# Designing a minibinder against a gamma-butyrobetaine hydroxylase-like protein

The target is a gamma-butyrobetaine hydroxylase-like N-terminal domain-containing protein from Alteromonadales.

Target sequence: MALTMISITDAQLHCDSSLVKVCFDDNSNHFISFELLRIYSPMACKVPDGHQQPRLVTDKAFVRVDKMTHLPKGGLTITFDDGHFSGIFEPHYLLKLCQEQDSLWCDYLARFKAAQQWRNNTISAQVLY

Starting binder: NKKAKKIRKEFKKLYKEIEKELKNFDASDEKEVKELRKELKNGKKELKKLEKRAKKDDLKALAKHLTRHFQELQVLFEIKLDQEKNEAKRQ

The two are predicted to dock like this:
Amino acid sequence: MALTMISITDAQLHCDSSLVKVCFDDNSNHFISFELLRIYSPMACKVPDGHQQPRLVTDKAFVRVDKMTHLPKGGLTITFDDGHFSGIFEPHYLLKLCQEQDSLWCDYLARFKAAQQWRNNTISAQVLY
Amino acid sequence: NKKAKKIRKEFKKLYKEIEKELKNFDASDEKEVKELRKELKNGKKELKKLEKRAKKDDLKALAKHLTRHFQELQVLFEIKLDQEKNEAKRQ
């Protein structure tokens, strides 16, 4: 498949703007935010045992990156200043994140809104009890 | 980039101020609701203007990123308004 042949040719930290610039071997260049990478990191997307969805990531609007490593085998890893290790962003997955940023953000906002509404309903039920 | 750093720093200050206002405003007070809605609308408008005028790709991407952050504030605002409507209906 053509997508399995994609590789990362460069990755740059732009700490002043809280962005990563990622370049791929198809000559595409992308800027993606630290926050989006934190929200959609492979480790953040793992579903805990006994759950149906990953834990919601919140309060990462101003997260910083402590370390970013471009691995010899092609992936990218990030350690964030909240102590979170991303796991490996495989090149195909990272390209998907870069290309689909607007829709992924809309999905995140929908999950954020649903979590706030659930908390409100749960708090109301506890007060009545 | 010093321009990007300044823009992000000023946005963080604005974001924190609006976040505090969202926590404290009286959703039953029509004047407070109207003023905060205007503040959110103006902030989003300024970020969109920055995105359109940015000639460098990193500044354009920064403006998009900041606009996304700002949308969280809009969601929090709408949630608090929805809570007030539900409380008013019970009374």

All structures and outcomes here come from computational predictions, not from measurements.

## Variant 1

Problem: Is predicted binding tighter or looser after K16R+L62K?

Solution: Looser. Binder position 16 still touches target F62, and K62 adds a hydrogen bond to the backbone of target S17, but binder H65 and R68 lose bonds to target S33 and W105. Neither mutation can be blamed individually. The parent sequence, meaning the best design so far, remains the starting binder.

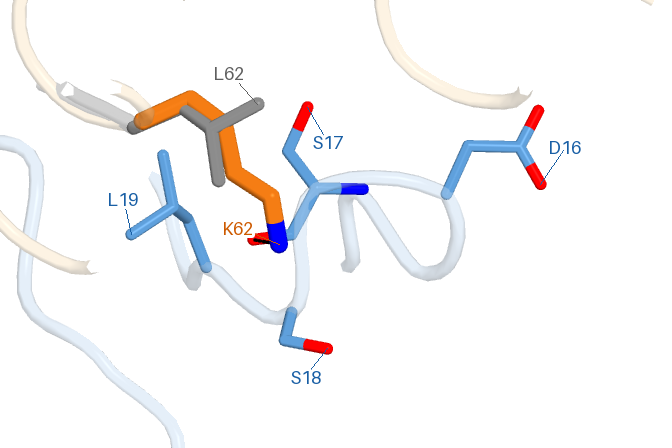
L62K near target D16, S17, S18 and L19, with the old side chain gray, the new one orange and target residues blue. The close-ups each come from a single predicted structure, whose polar contacts are dashed; only those that persist from model to model count as bonds in the text.

## Variant 2

Problem: What is the modelled binding outcome of K12P+K16E?

Solution: A reduction, so both are discarded. Binder P12 still meets target F62, whereas E16 loses that contact. Proline may also distort the first helix, since it cannot donate a backbone hydrogen bond.

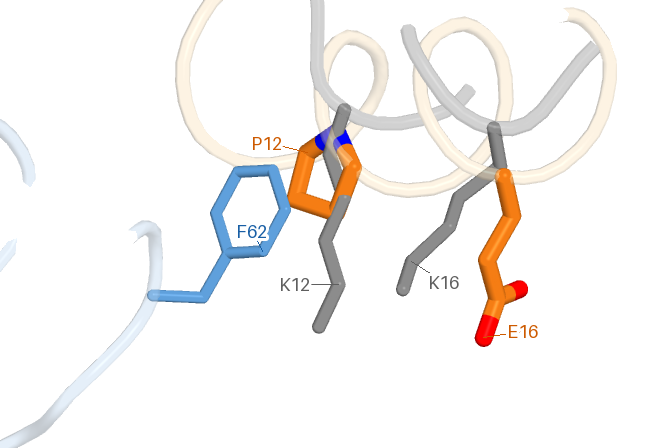
K12P+K16E with target F62.

## Variant 3

Problem: How does predicted binding shift, if at all, with A61D+I79V?

Solution: It shifts downward, and the parent sequence stays. Binder V79 keeps isoleucine's contacts with target K113 and Q116. Binder D61 puts a charge against the ring of target F31, plausibly a poor match, and neighboring D58 loses contact with that ring.

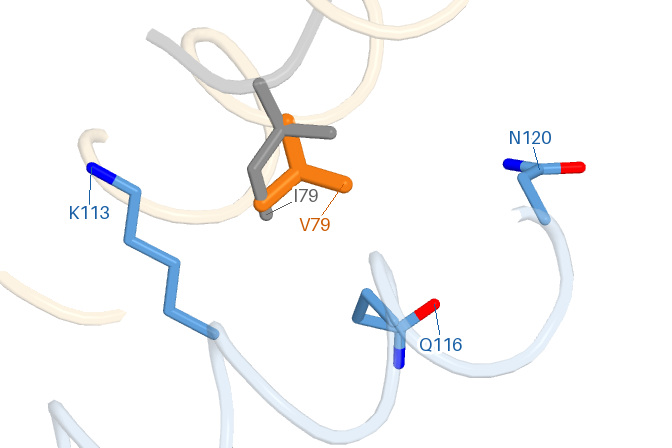
I79V with target K113, Q116 and N120.

## Variant 4

Problem: Is D57S+A61L enhancing, neutral or detrimental for computed affinity?

Solution: Strongly detrimental, and the pair is dropped. Binder position 57 loses its glancing contact with target F31, while L61 stays against it. Binder H65 and R68 lose hydrogen bonds, despite new contacts farther along the helix. Leucine's bulk may disturb the fit, though serine could contribute.

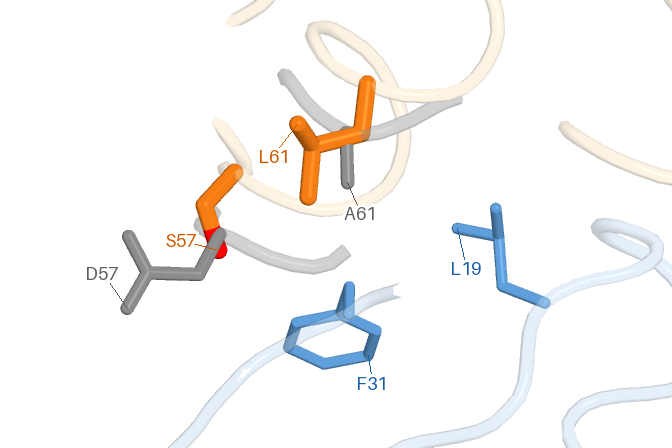
D57S+A61L with target L19 and F31.

## Variant 5

Problem: Is N1D expected to improve or spoil binding?

Solution: It seems to do neither, so N1 stays. Either binder residue makes a backbone hydrogen bond to target D16, which may explain the tolerance.

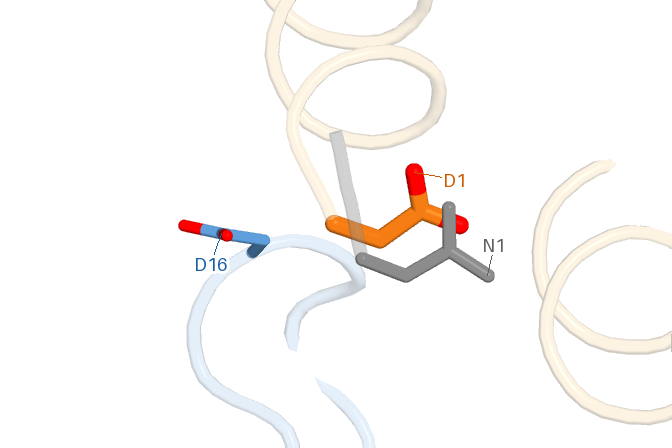
N1D with target D16.

## Variant 6

Problem: Is modelled binding tighter or looser after I79V?

Solution: Tighter, and this becomes the parent sequence. The smaller side chain keeps target Q116 and trades K113 for Q117. Binder E72 and L76 gain contacts with target F112 and Q116 respectively, suggesting that the helices fit together better. This also implicates A61D in variant 3.

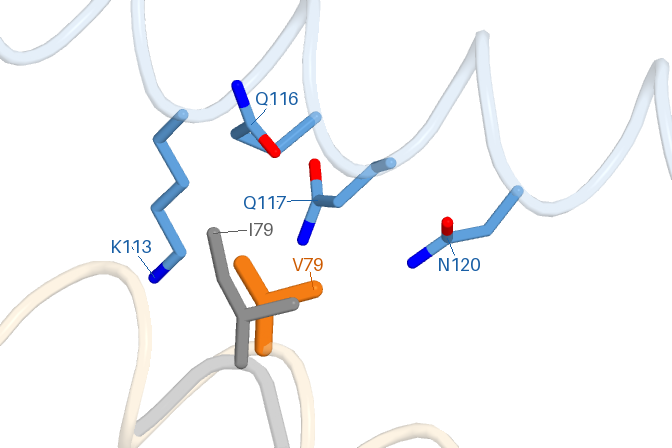
I79V with target K113, Q116, Q117 and N120.

## Variant 7

Problem: What is the predicted binding outcome of E78D?

Solution: No meaningful shift, and E78 is retained. The shorter acid loses the salt bridge to target K113, so that pairing apparently contributes little.

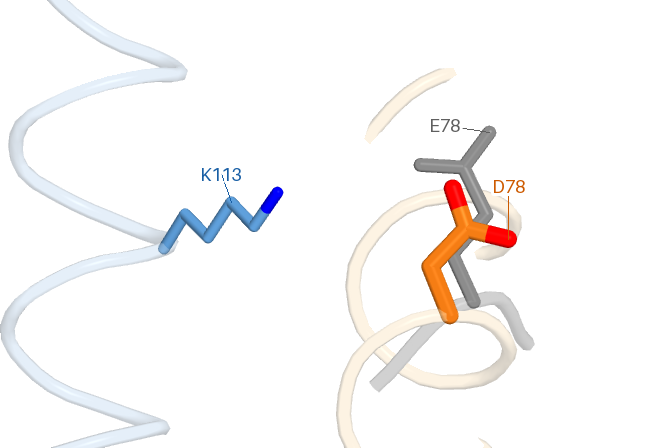
E78D with target K113.

## Variant 8

Problem: How, if at all, does computed binding shift with F11R?

Solution: It hardly shifts, and F11 stays. Arginine gives up the aromatic contact with target F62, but binder K16 and H69 now touch that ring, perhaps compensating.

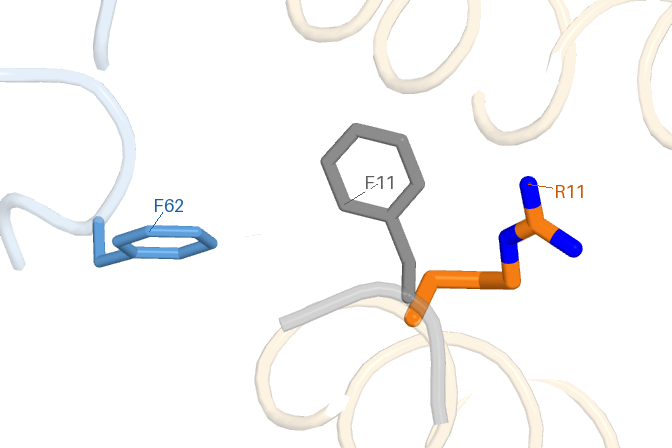
F11R with target F62.

## Variant 9

Problem: Is the predicted effect of V79N on affinity enhancing, neutral or detrimental?

Solution: Detrimental, so valine stays. Asparagine bonds to the backbone of target K113 but no longer rests against Q116 and Q117, and binder E78 loses its salt bridge. Compact nonpolar packing seems worth more here than a hydrogen bond.

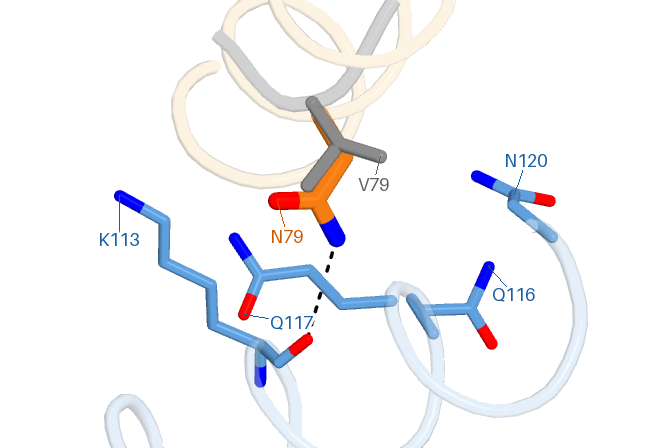
V79N with target K113, Q116, Q117 and N120.

## Variant 10

Problem: Does A61M+E78R tend to improve or spoil modelled binding?

Solution: It tends to spoil it, and neither is kept. Binder M61 still meets target F31, while R78 loses the salt bridge to target K113. Losing that bridge is tolerated in variant 7, so methionine's bulk or arginine's positive charge is the likelier cause.

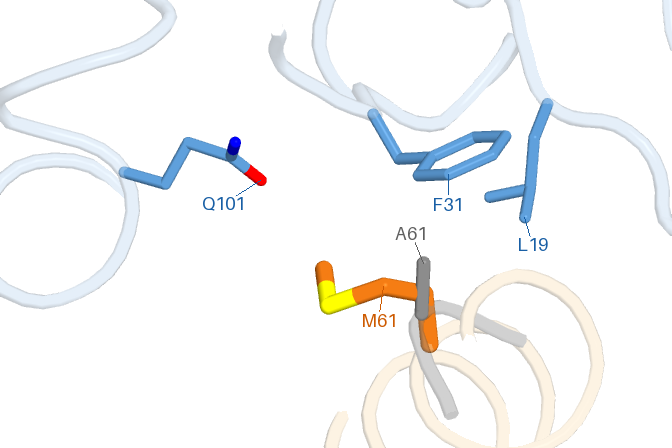
A61M with target L19, F31 and Q101.

## Variant 11

Problem: Should we expect tighter or looser binding after E72V?

Solution: Tighter in the prediction, and V72 joins the parent sequence. Valine keeps the contacts with target W105 and F112 and removes a negative charge beside target E35. Less repulsion and a nonpolar partner for those rings probably outweigh the lost hydrogen bond to target Y108.

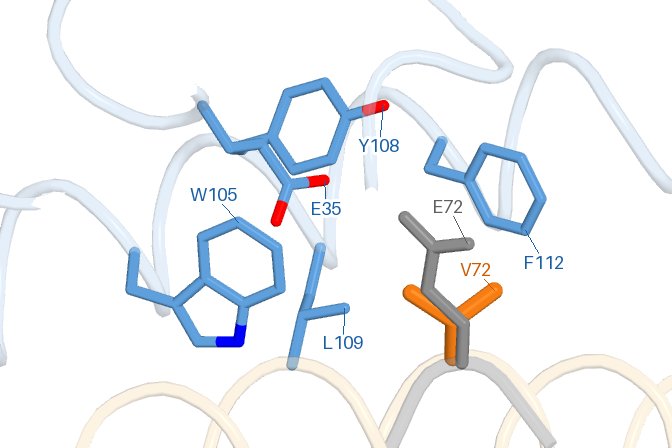
E72V with target E35, W105, Y108, L109 and F112.

## Variant 12

Problem: What is the computed binding outcome of N1R?

Solution: A large reduction, so N1 remains. Binder positions 1 and 8 both lose hydrogen bonds to target D16, and the binder settles into a different position. Since aspartate is tolerated, arginine's length or positive charge may be what upsets this anchor.

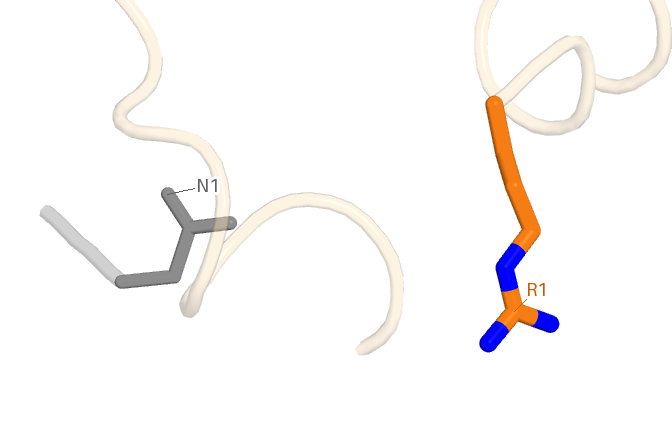
N1R, with the old binder overlaid on the new pose and no target residue near enough to draw.

## Variant 13

Problem: Does predicted binding shift with Q83M?

Solution: Not appreciably, and Q83 stays. Methionine still lies against target N120 without glutamine's hydrogen bond, suggesting that the bond is dispensable.

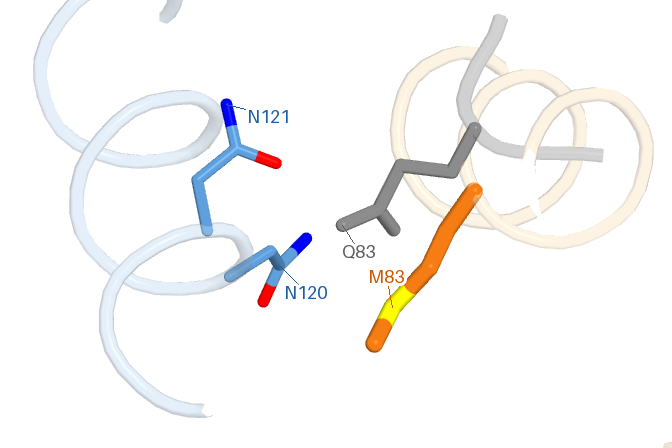
Q83M with target N120 and N121.

## Variant 14

Problem: Is K12V enhancing, neutral or detrimental for modelled affinity?

Solution: Neutral, leaving the parent sequence unchanged. Valine touches target F62 as lysine does, and binder R8 and L66 also reach the ring. A positive charge at binder position 12 appears unnecessary.

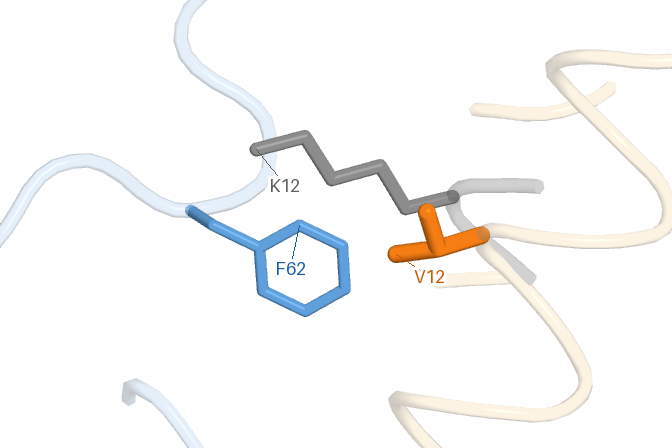
K12V with target F62.

## Variant 15

Problem: Is D58E+H69N predicted to improve or spoil binding?

Solution: To improve it, and both enter the parent sequence. The longer binder E58 keeps target F31 and reaches H14 and S17, hydrogen bonding to both. Binder N69 preserves the bond to target E35 and the contact with target A61. Glutamate's reach is an appealing explanation, but neither mutation is tested alone.

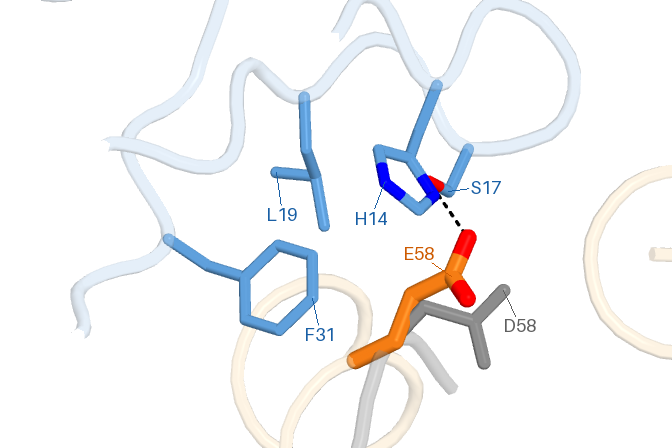
D58E with target H14, S17, L19 and F31.

## Variant 16

Problem: Is computed binding tighter or looser after E30K?

Solution: Neither, really, so E30 stays. This position in the binder's second helix makes no lasting target contact with either charge.

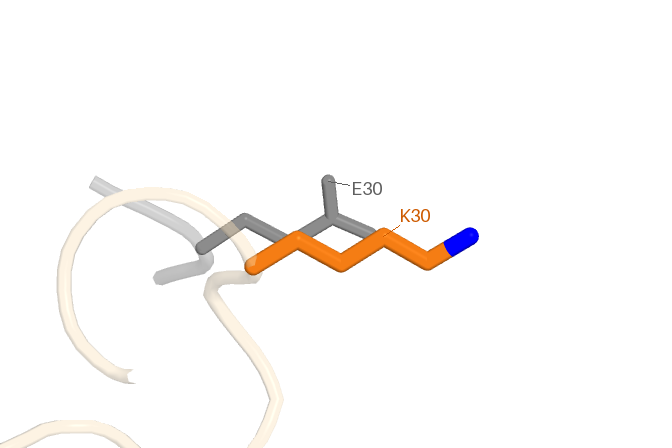
E30K, with no target residue near enough to draw.

## Variant 17

Problem: What is the expected binding outcome of R68Q+L76V?

Solution: No meaningful shift, and neither is adopted. Binder Q68 keeps target W105 but loses the hydrogen bond to Q101 and the salt bridge to D102. Binder V76 keeps target F112 but loses Q116. New bonds from binder R8 and H65 to target S18 and E35 may compensate.

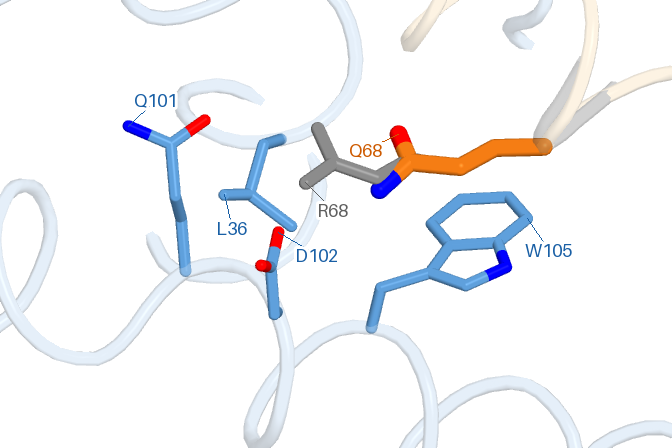
R68Q with target L36, Q101, D102 and W105.

## Variant 18

Problem: How does modelled binding shift, if at all, with D57E+L76V?

Solution: It stays about level, and the parent sequence stands. Either acid at binder position 57 touches target F31. Binder V76 again holds target F112 without Q116, suggesting that a shorter nonpolar side chain suffices.

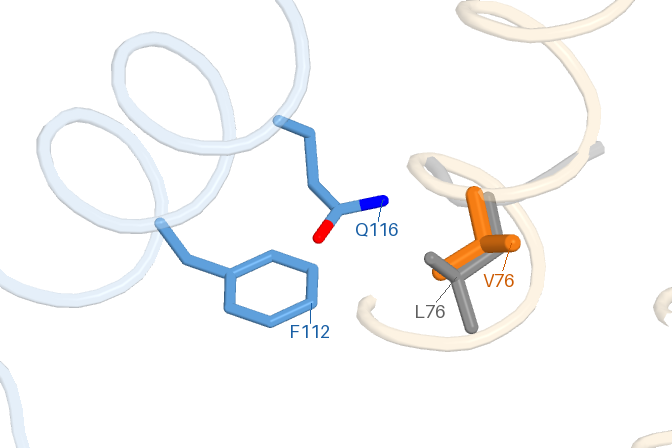
L76V with target F112 and Q116.

## Variant 19

Problem: Is K5H+E58I enhancing, neutral or detrimental for predicted affinity?

Solution: Strongly detrimental, and both are rejected. Binder I58 touches target H14, S17, L19 and F31, but its side chain cannot hydrogen bond. Binder H5 leaves target D16, binder N1 and R8 lose their bonds to it, and the binder repositions. Either mutation could be responsible.

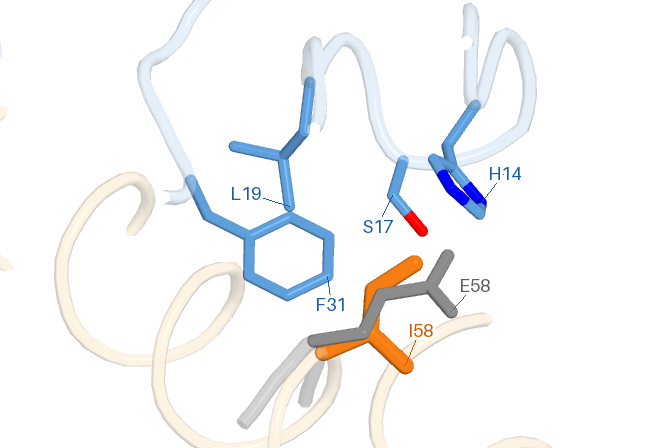
E58I with target H14, S17, L19 and F31.

## What this target wants from a binder

The best design carries D58E+H69N+E72V+I79V. Its predicted binding is far better than the starting binder's, and its interface is modelled with confidence.

Final binder: NKKAKKIRKEFKKLYKEIEKELKNFDASDEKEVKELRKELKNGKKELKKLEKRAKKDELKALAKHLTRNFQVLQVLFEVKLDQEKNEAKRQ

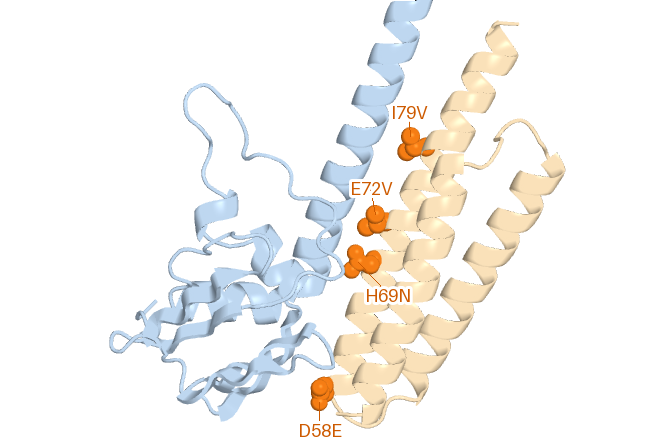
The final complex, with the target pale blue, the binder pale orange and the side chains that differ from the start as orange spheres.

The binder's third helix carries most of the interface. The predictions favor valine at binder position 72, against target W105 and F112, and at 79, against target Q116, where it beats both isoleucine and asparagine. They also favor the polar binder pair E58 and N69, which bond to target H14, S17 and E35. Alanine appears safest at binder position 61, facing target L19 and F31, although every replacement comes with a second mutation.

At the binder's N-terminus, the favored designs keep N1, K5 and R8 on target D16, with asparagine or aspartate acceptable at position 1. Binder F11, K12, Y15 and K16 gather around target F62. Some substitutions are tolerated at binder positions 11, 12, 78 and 83.

The predictions argue against arginine at binder position 1 and an acid at 72. Less certainly, they disfavor bulk or charge at 61, proline in the first helix, and loss of the hydrogen bonds at 58.